Mutational series of a minibinder against a gammaproteobacterial BLUF protein

Target, a BLUF protein from Gammaproteobacteria: MNKQPAQYNDPEDAFKEHLIFNLVYCSQVSEGVDGSDVDAIIASSRRRNAALGITGILVFGSGVFFQWIEGPKAEVMDLVKLIEADRRHEMMVTLSTDEEVRERIFPSWDMELVDAENIQEVLQDALETAHDEKSVDALQLMLHRVQEQA

Starting minibinder: MSEAEELKAIAVEKFRELKRFIYRLLREPPPGMSEGDARAAVLAEMEEFLEYARAFLEALRRELAQ

Co-folded model of the target and the binder:
């Protein structure tokens, strides 16, 4: 615990450069929103997020958006303001936030789209390219769970 | 505590479980698992969390309609 923040370059300032704020929310998808609207959201997000150091996933399906985003707090909060104003969803509720020095959960995912209604197709495609037994078992379990969701 | 608040708490707990699963997978991936397979495993764990998040939003909508 530091009694005062550092005023110049010292070793403890390096941990603040790895300080990651993450935020998780869910919301109701607005009437009339379809996959092409979501594709447009993803395209603009990927362009913006790379420049801002933001990563995460957006899940879309069954009338719900769920998003898990991470990055510098100021950038994430500015993005949240844009998300709150987006008319393609409503009833946005933040489920969780935290801020810790840690590695990113989604270091390679500027904004990854998960379509819950198409997740069976995604799992099927992954299964066709899987090369080891544990990967095949995991994918088959996930496909079974999606197929039983009805 | 309302039904929506109770379901929110469950969804938050499921999210914490999902986060721990993801961190373990990313730091100690099973031998031979590709990035695509790890991504799919994460999506499978996410389905349980999504069920509770959906239930929370449905309860919240009912409460707001009162």
């Amino acid at each position: 615990m530091n009694k005062q923040p550092a005023q110049y370059n010292d070793p403890e300032d390096a941990f603040k450069e790895h300080l990651i704020f993450n935020l998780v929310y869910c919301s109701q998808v607005s009437e009339g929103v379809d996959g092409s609207d979501v594709d447009a959201i993803i395209a603009s997000s990927r362009r913006r997020n790379a420049a801002l150091g933001i990563t995460g996933i957006l899940v879309f399906g069954s009338g719900v958006f769920f998003q898990w985003i991470e990055g510098p707090k100021a950038e994430v909060m500015d993005l949240v303001k844009l998300i709150e104003a987006d008319r393609r969803h409503e009833m946005m509720v933040t489920l969780s936030t935290d801020e810790e020095v840690r590695e990113r959960i989604f270091p390679s995912w500027d904004m990854e789209l998960v379509d819950a209604e198409n997740i069976q197709e995604v799992l099927q495609d992954a299964l066709e390219t899987a090369h080891d037994e544990k990967s095949v078992d995991a994918l088959q379990l996930m496909l079974h769970r999606v197929q039983e969701q009805a | 505590m309302s039904e929506a608040e109770e379901l929110k708490a469950i969804a938050v707990e499921k999210f914490r479980e999902l986060k721990r699963f993801i961190y373990r997978l990313l730091r100690e991936p099973p031998p031979g698992m590709s990035e695509g397979d790890a991504r799919a495993a994460v999506l499978a764990e996410m389905e349980e969390f999504l069920e509770y998040a959906r239930a929370f939003l449905e309860a919240l909508r009912r409460e707001l309609a009162q």

All structures and binding outcomes described here came from computation, and none was measured experimentally.

(1) The first mutant combined K to S at position 19, A to I at position 40 and R to Y at position 54. It ranked lower than the starting design, which remained the current lead. Originally, binder K19 in helix 1 lay against target W68 and formed a salt bridge with target D98. In helix 2, A40 grazed target L123 and L139, while R54 rested on target S62 and V64. The mutant could not be placed reliably on the target, so its contacts offered no explanation, and no single mutation could be blamed.

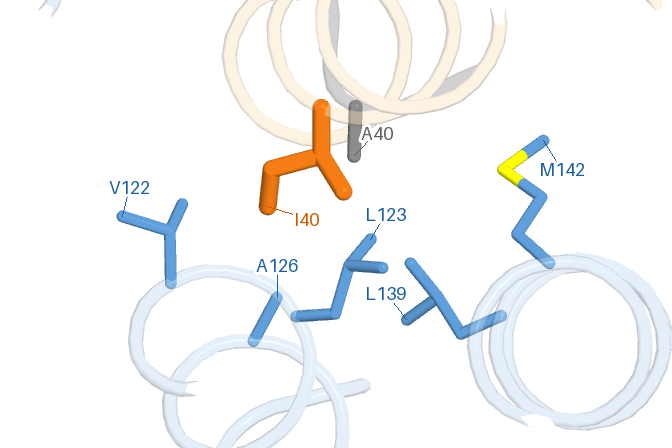
A to I at position 40 near target V122, L123, A126, L139 and M142, with the old side chain gray, the new one orange and target residues blue. Dashes in these pictures mark polar contacts in a single prediction; the text counts only contacts that most of the models share.

(2) Mutating Y to G at position 23 in helix 1 left computed binding about the same, and the mutation was not kept. The tyrosine had hydrogen-bonded to target R102 and leaned on both R102 and I105, whereas glycine made no lasting contact. These interactions apparently contributed little.

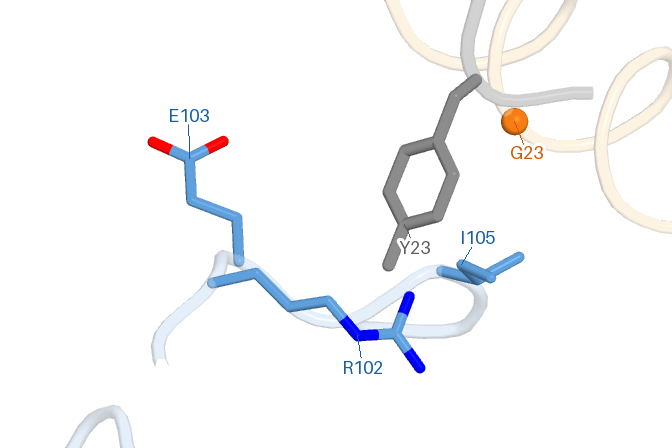
Y to G at position 23, with target R102, E103 and I105.

(3) A helix 2 mutant carrying D to S at position 37, A to F at position 40 and E to D at position 48 ranked level with the current lead and was set aside. Binder F40 reached target V122, L123, A126, L139 and M142, while positions 37 and 48 stayed marginal. The added nonpolar contact brought no net predicted benefit, although opposing effects could not be excluded.

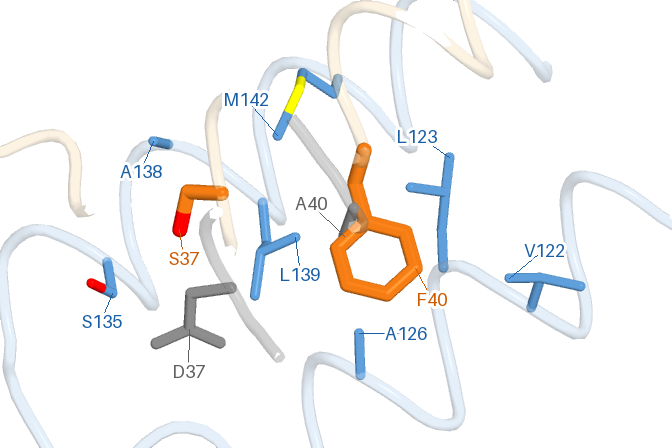
A to F at position 40 and D to S at position 37, with target residues including L123, S135, L139 and M142.

(4) Changing A to L at position 41 in helix 2 was predicted to boost binding greatly. Alanine had only brushed target M142, but leucine settled against target A138 and L139, probably covering a hydrophobic helical surface beyond a methyl group's reach. Binder D37, L43 and L50 also gained contacts with target L139, W109 and G61, respectively. This mutant became the current lead.

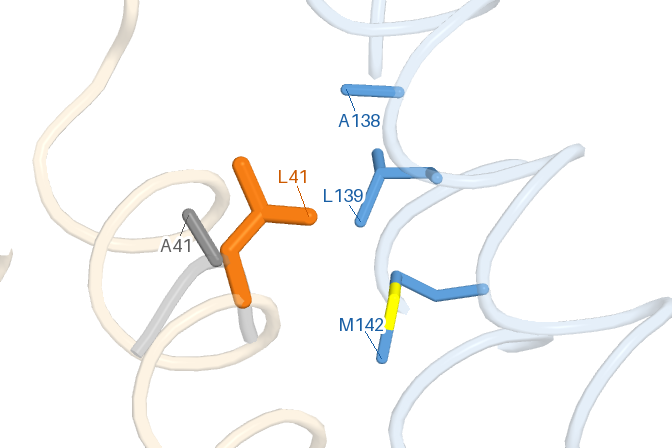
A to L at position 41, with target A138, L139 and M142.

(5) With R to W at position 54 in helix 2, computed binding went down sharply, and the current lead was retained. Both side chains lay on target S62 and V64, but binder D37, L43 and A44 lost their respective contacts with target L139, W109 and L123. The rigid indole may have disturbed the seating of the helix where flexible arginine had fitted.

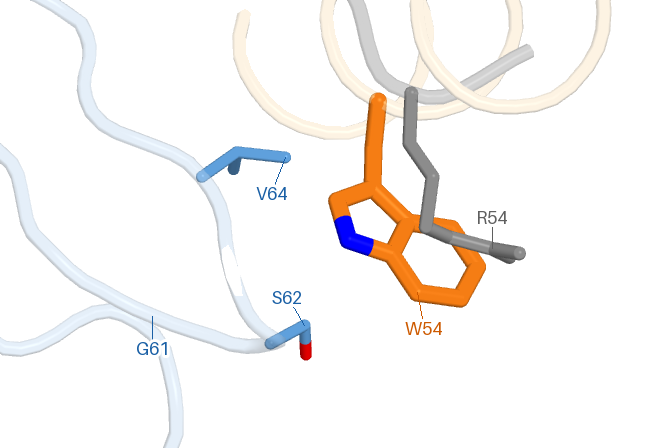
R to W at position 54, with target G61, S62 and V64.

(6) The mutation F to L at position 15 in helix 1 was predicted to improve binding and was carried forward. Leucine preserved contact with V24 and F66 on the target's sheet, exchanging target W68 and S96 for L95. Binder K19 traded its salt bridge to target D98 for a hydrogen bond to S96, and binder L26 and L41 reached target F106 and M142, respectively. The smaller hydrophobic side chain perhaps let the helix settle more comfortably.

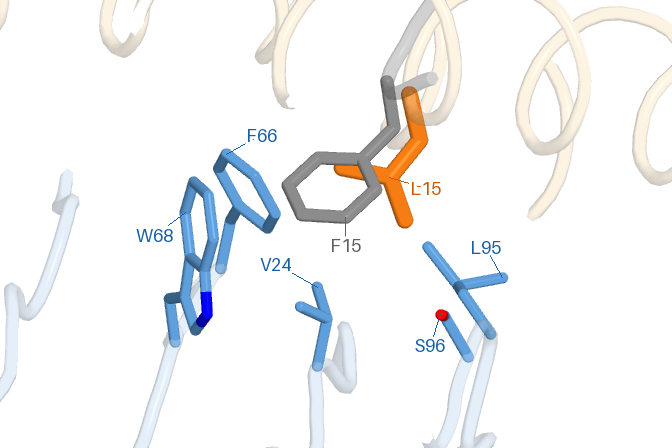
F to L at position 15, with target V24, F66, W68, L95 and S96.

(7) Substituting V to W at position 12 in helix 1 was expected to reduce affinity substantially, and the mutant was dropped. Valine had sat against target L95, whereas tryptophan merely skimmed L95 and S96. Binder K8 also lost target L95, and binder E51 lost its hydrogen bond to target S62. The ring was probably too bulky to lie against this strand.

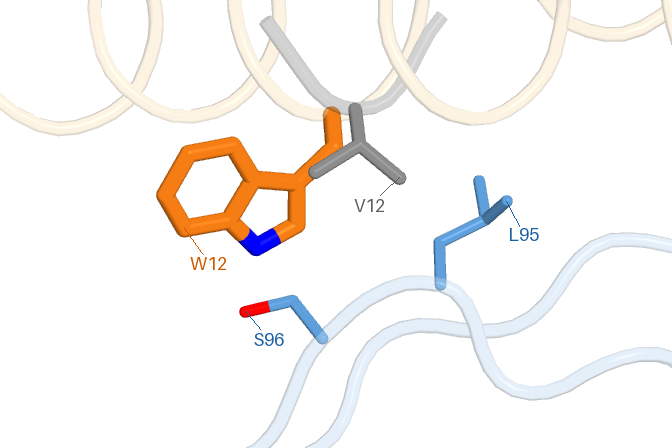
V to W at position 12, with target L95 and S96.

(8) After the mutation E to V at position 47 in helix 2, computed binding went up, and this mutant became the current lead. Glutamate had contacted target V114, A116 and I119; valine retained A116 and I119. As no contact was added, the gain plausibly came from replacing a carboxylate, which is costly to strip of water, with a hydrocarbon suited to this nonpolar patch.

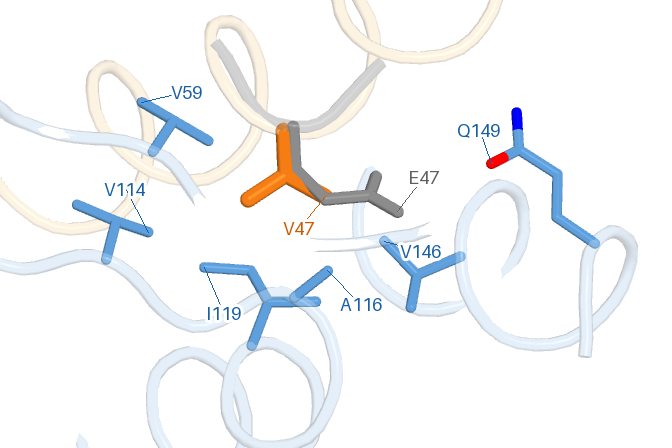
E to V at position 47, with target residues including V114, A116 and I119.

(9) Together, I to T at position 22, D to E at position 37 and L to A at position 43 were expected to enhance affinity, and all three entered the current lead. In helix 1, T22 preserved isoleucine's contacts with target W68 and F106. In helix 2, the longer E37 kept target L139, reached A130 and hydrogen-bonded to S135, while binder A43 kept target V114 but gave up W109. Binder K19 regained its salt bridge with target D98, and binder R27 met target I105, although binder R39 lost its salt bridge with target E112. The gain could not be assigned to any one mutation.

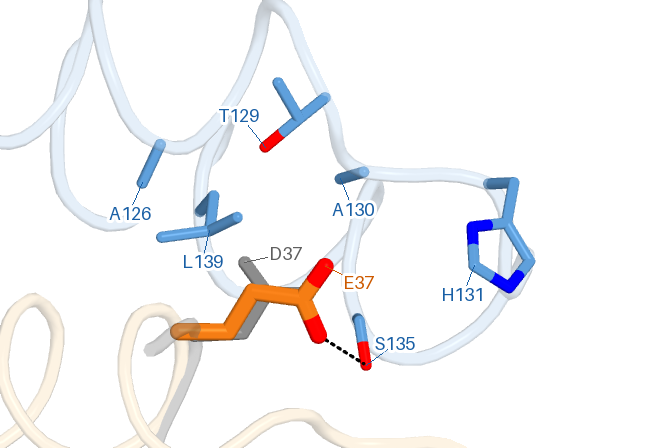
D to E at position 37, with target residues including A130, S135 and L139.

(10) The mutation E to L at position 48 in helix 2 made little difference to computed binding and was not adopted. A salt bridge with target R145 gave way to packing against R145, V146 and Q149, and binder E37 lost its hydrogen bond to target S135. These changes may have balanced, or each may have mattered little.

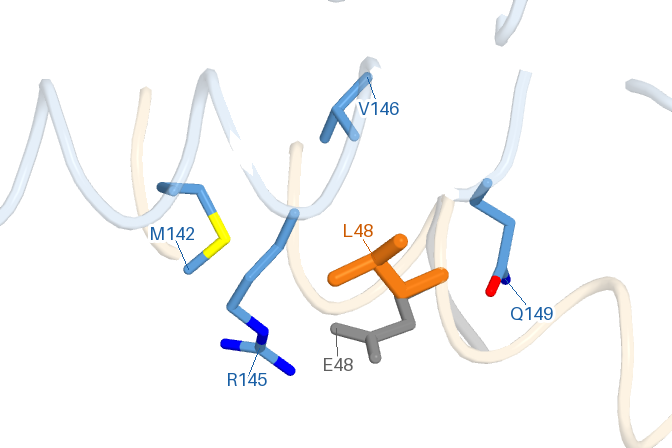
E to L at position 48, with target M142, R145, V146 and Q149.

(11) Introducing A to K at position 44 in helix 2 was predicted to impair binding, so alanine stayed. Lysine kept contact with target I119, L123 and M142 and added V146, but its charge and length were probably ill suited to these hydrophobic surroundings. Nearby, binder E45 lost target M142 and its salt bridge with R145, and binder M46 lost target F106.

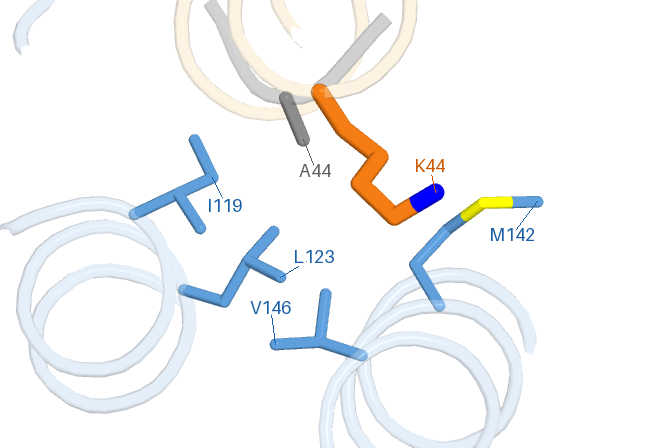
A to K at position 44, with target I119, L123, M142 and V146.

(12) The mutant with E to T at position 37 ranked alongside the current lead and did not replace it. Threonine touched target S135 and L139 without glutamate's hydrogen bond or its reach to target A130. Neither interaction therefore seemed essential, which cautioned against crediting E37 alone for the gain in mutant 9.

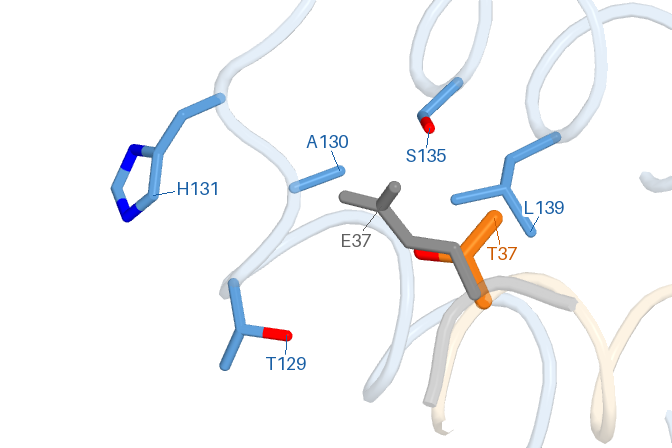
E to T at position 37, with target T129, A130, H131, S135 and L139.

(13) Changing T to D at position 22 was predicted to diminish binding, and threonine was retained. Threonine had rested on target W68 and F106, whereas aspartate held no stable contact. Binder L15 and R27 also lost target F66 and I105, respectively. This aromatic patch had accommodated both isoleucine and threonine, suggesting that it suited an uncharged side chain with some nonpolar surface.

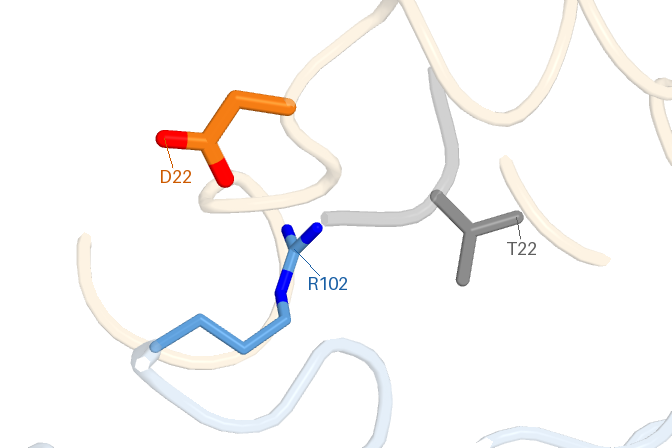
T to D at position 22 near target R102, with the previous binder superimposed on the new pose.

(14) With E to D at position 48, this time alone, computed binding was essentially unchanged, and the current lead stood. The shorter acid still formed the salt bridge with target R145, so side-chain length appeared unimportant here.

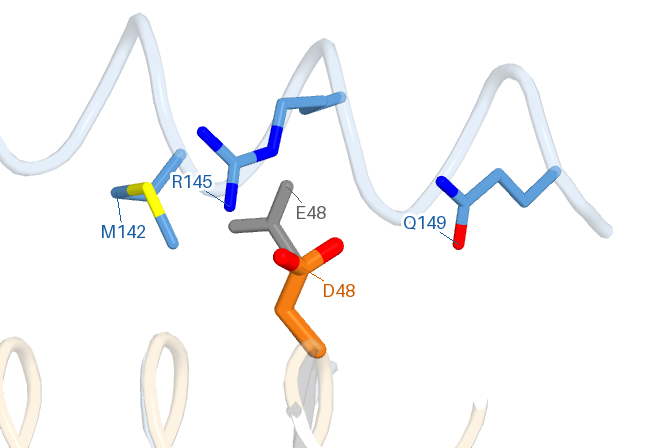
E to D at position 48, with target M142, R145 and Q149.

(15) The mutation E to I at position 48 had no clear effect on predicted affinity and was not kept. Isoleucine replaced the salt bridge with packing against target R145, V146 and Q149, accompanied by a backbone hydrogen bond to Q149. Given the leucine and aspartate results, this site seemed to accept acidic and aliphatic residues equally.

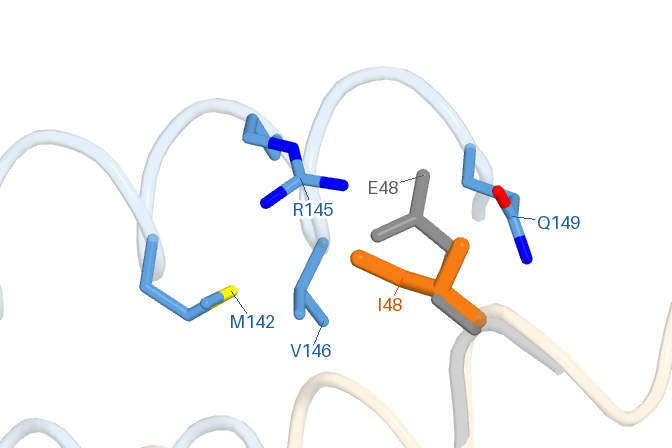
E to I at position 48, with target M142, R145, V146 and Q149.

(16) A mutant combining Y to Q at position 23, G to A at position 32 and E to D at position 58 ranked about the same as the current lead, which was retained. Binder Q23 in helix 1 and A32 in the loop made firmer contact with target I105 and D132, respectively, while position 58 in helix 2 still only grazed target Q28. Closer contact with these target loops brought no evident net advantage.

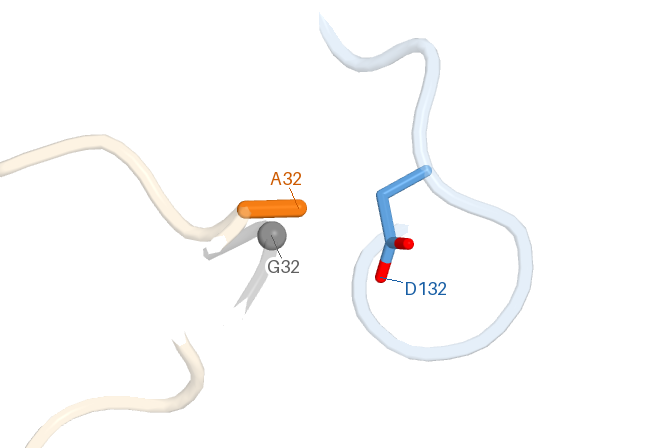
G to A at position 32, with target D132.

The best design overall was mutant 9, which ranked far higher than the starting design and had a confidently predicted interface. It carried F to L at position 15, I to T at position 22, D to E at position 37, A to L at position 41, L to A at position 43 and E to V at position 47.

Final sequence: MSEAEELKAIAVEKLRELKRFTYRLLREPPPGMSEGEARALVAAEMVEFLEYARAFLEALRRELAQ

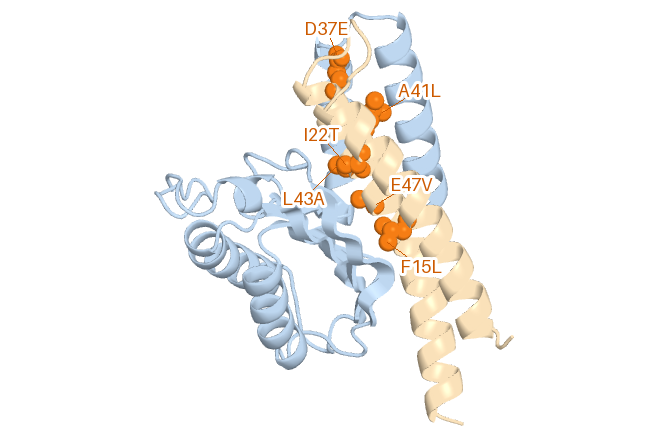
The final complex, with the target pale blue, the binder pale orange and side chains that differ from the start as orange spheres.

Overall, the predictions favored moderately sized nonpolar side chains against the target's sheet and helices. The clearest single gains came from binder L41 against target A138 and L139, binder L15 against target V24, F66 and L95, and binder V47 against target A116 and I119. Binder M46, F49, L50, F56 and L57 covered much of the sheet, although they were never varied. Around this core, binder K19, R27, E45 and R61 formed modelled salt bridges with target D98, E103, R145 and E90, respectively.

The predictions also favored a small residue at binder position 44 and an uncharged one at position 22, while positions 23, 37 and 48 tolerated varied chemistry. They argued against tryptophan at positions 12 and 54, and against charged side chains facing the target's hydrophobic patches from positions 22, 44 and 47.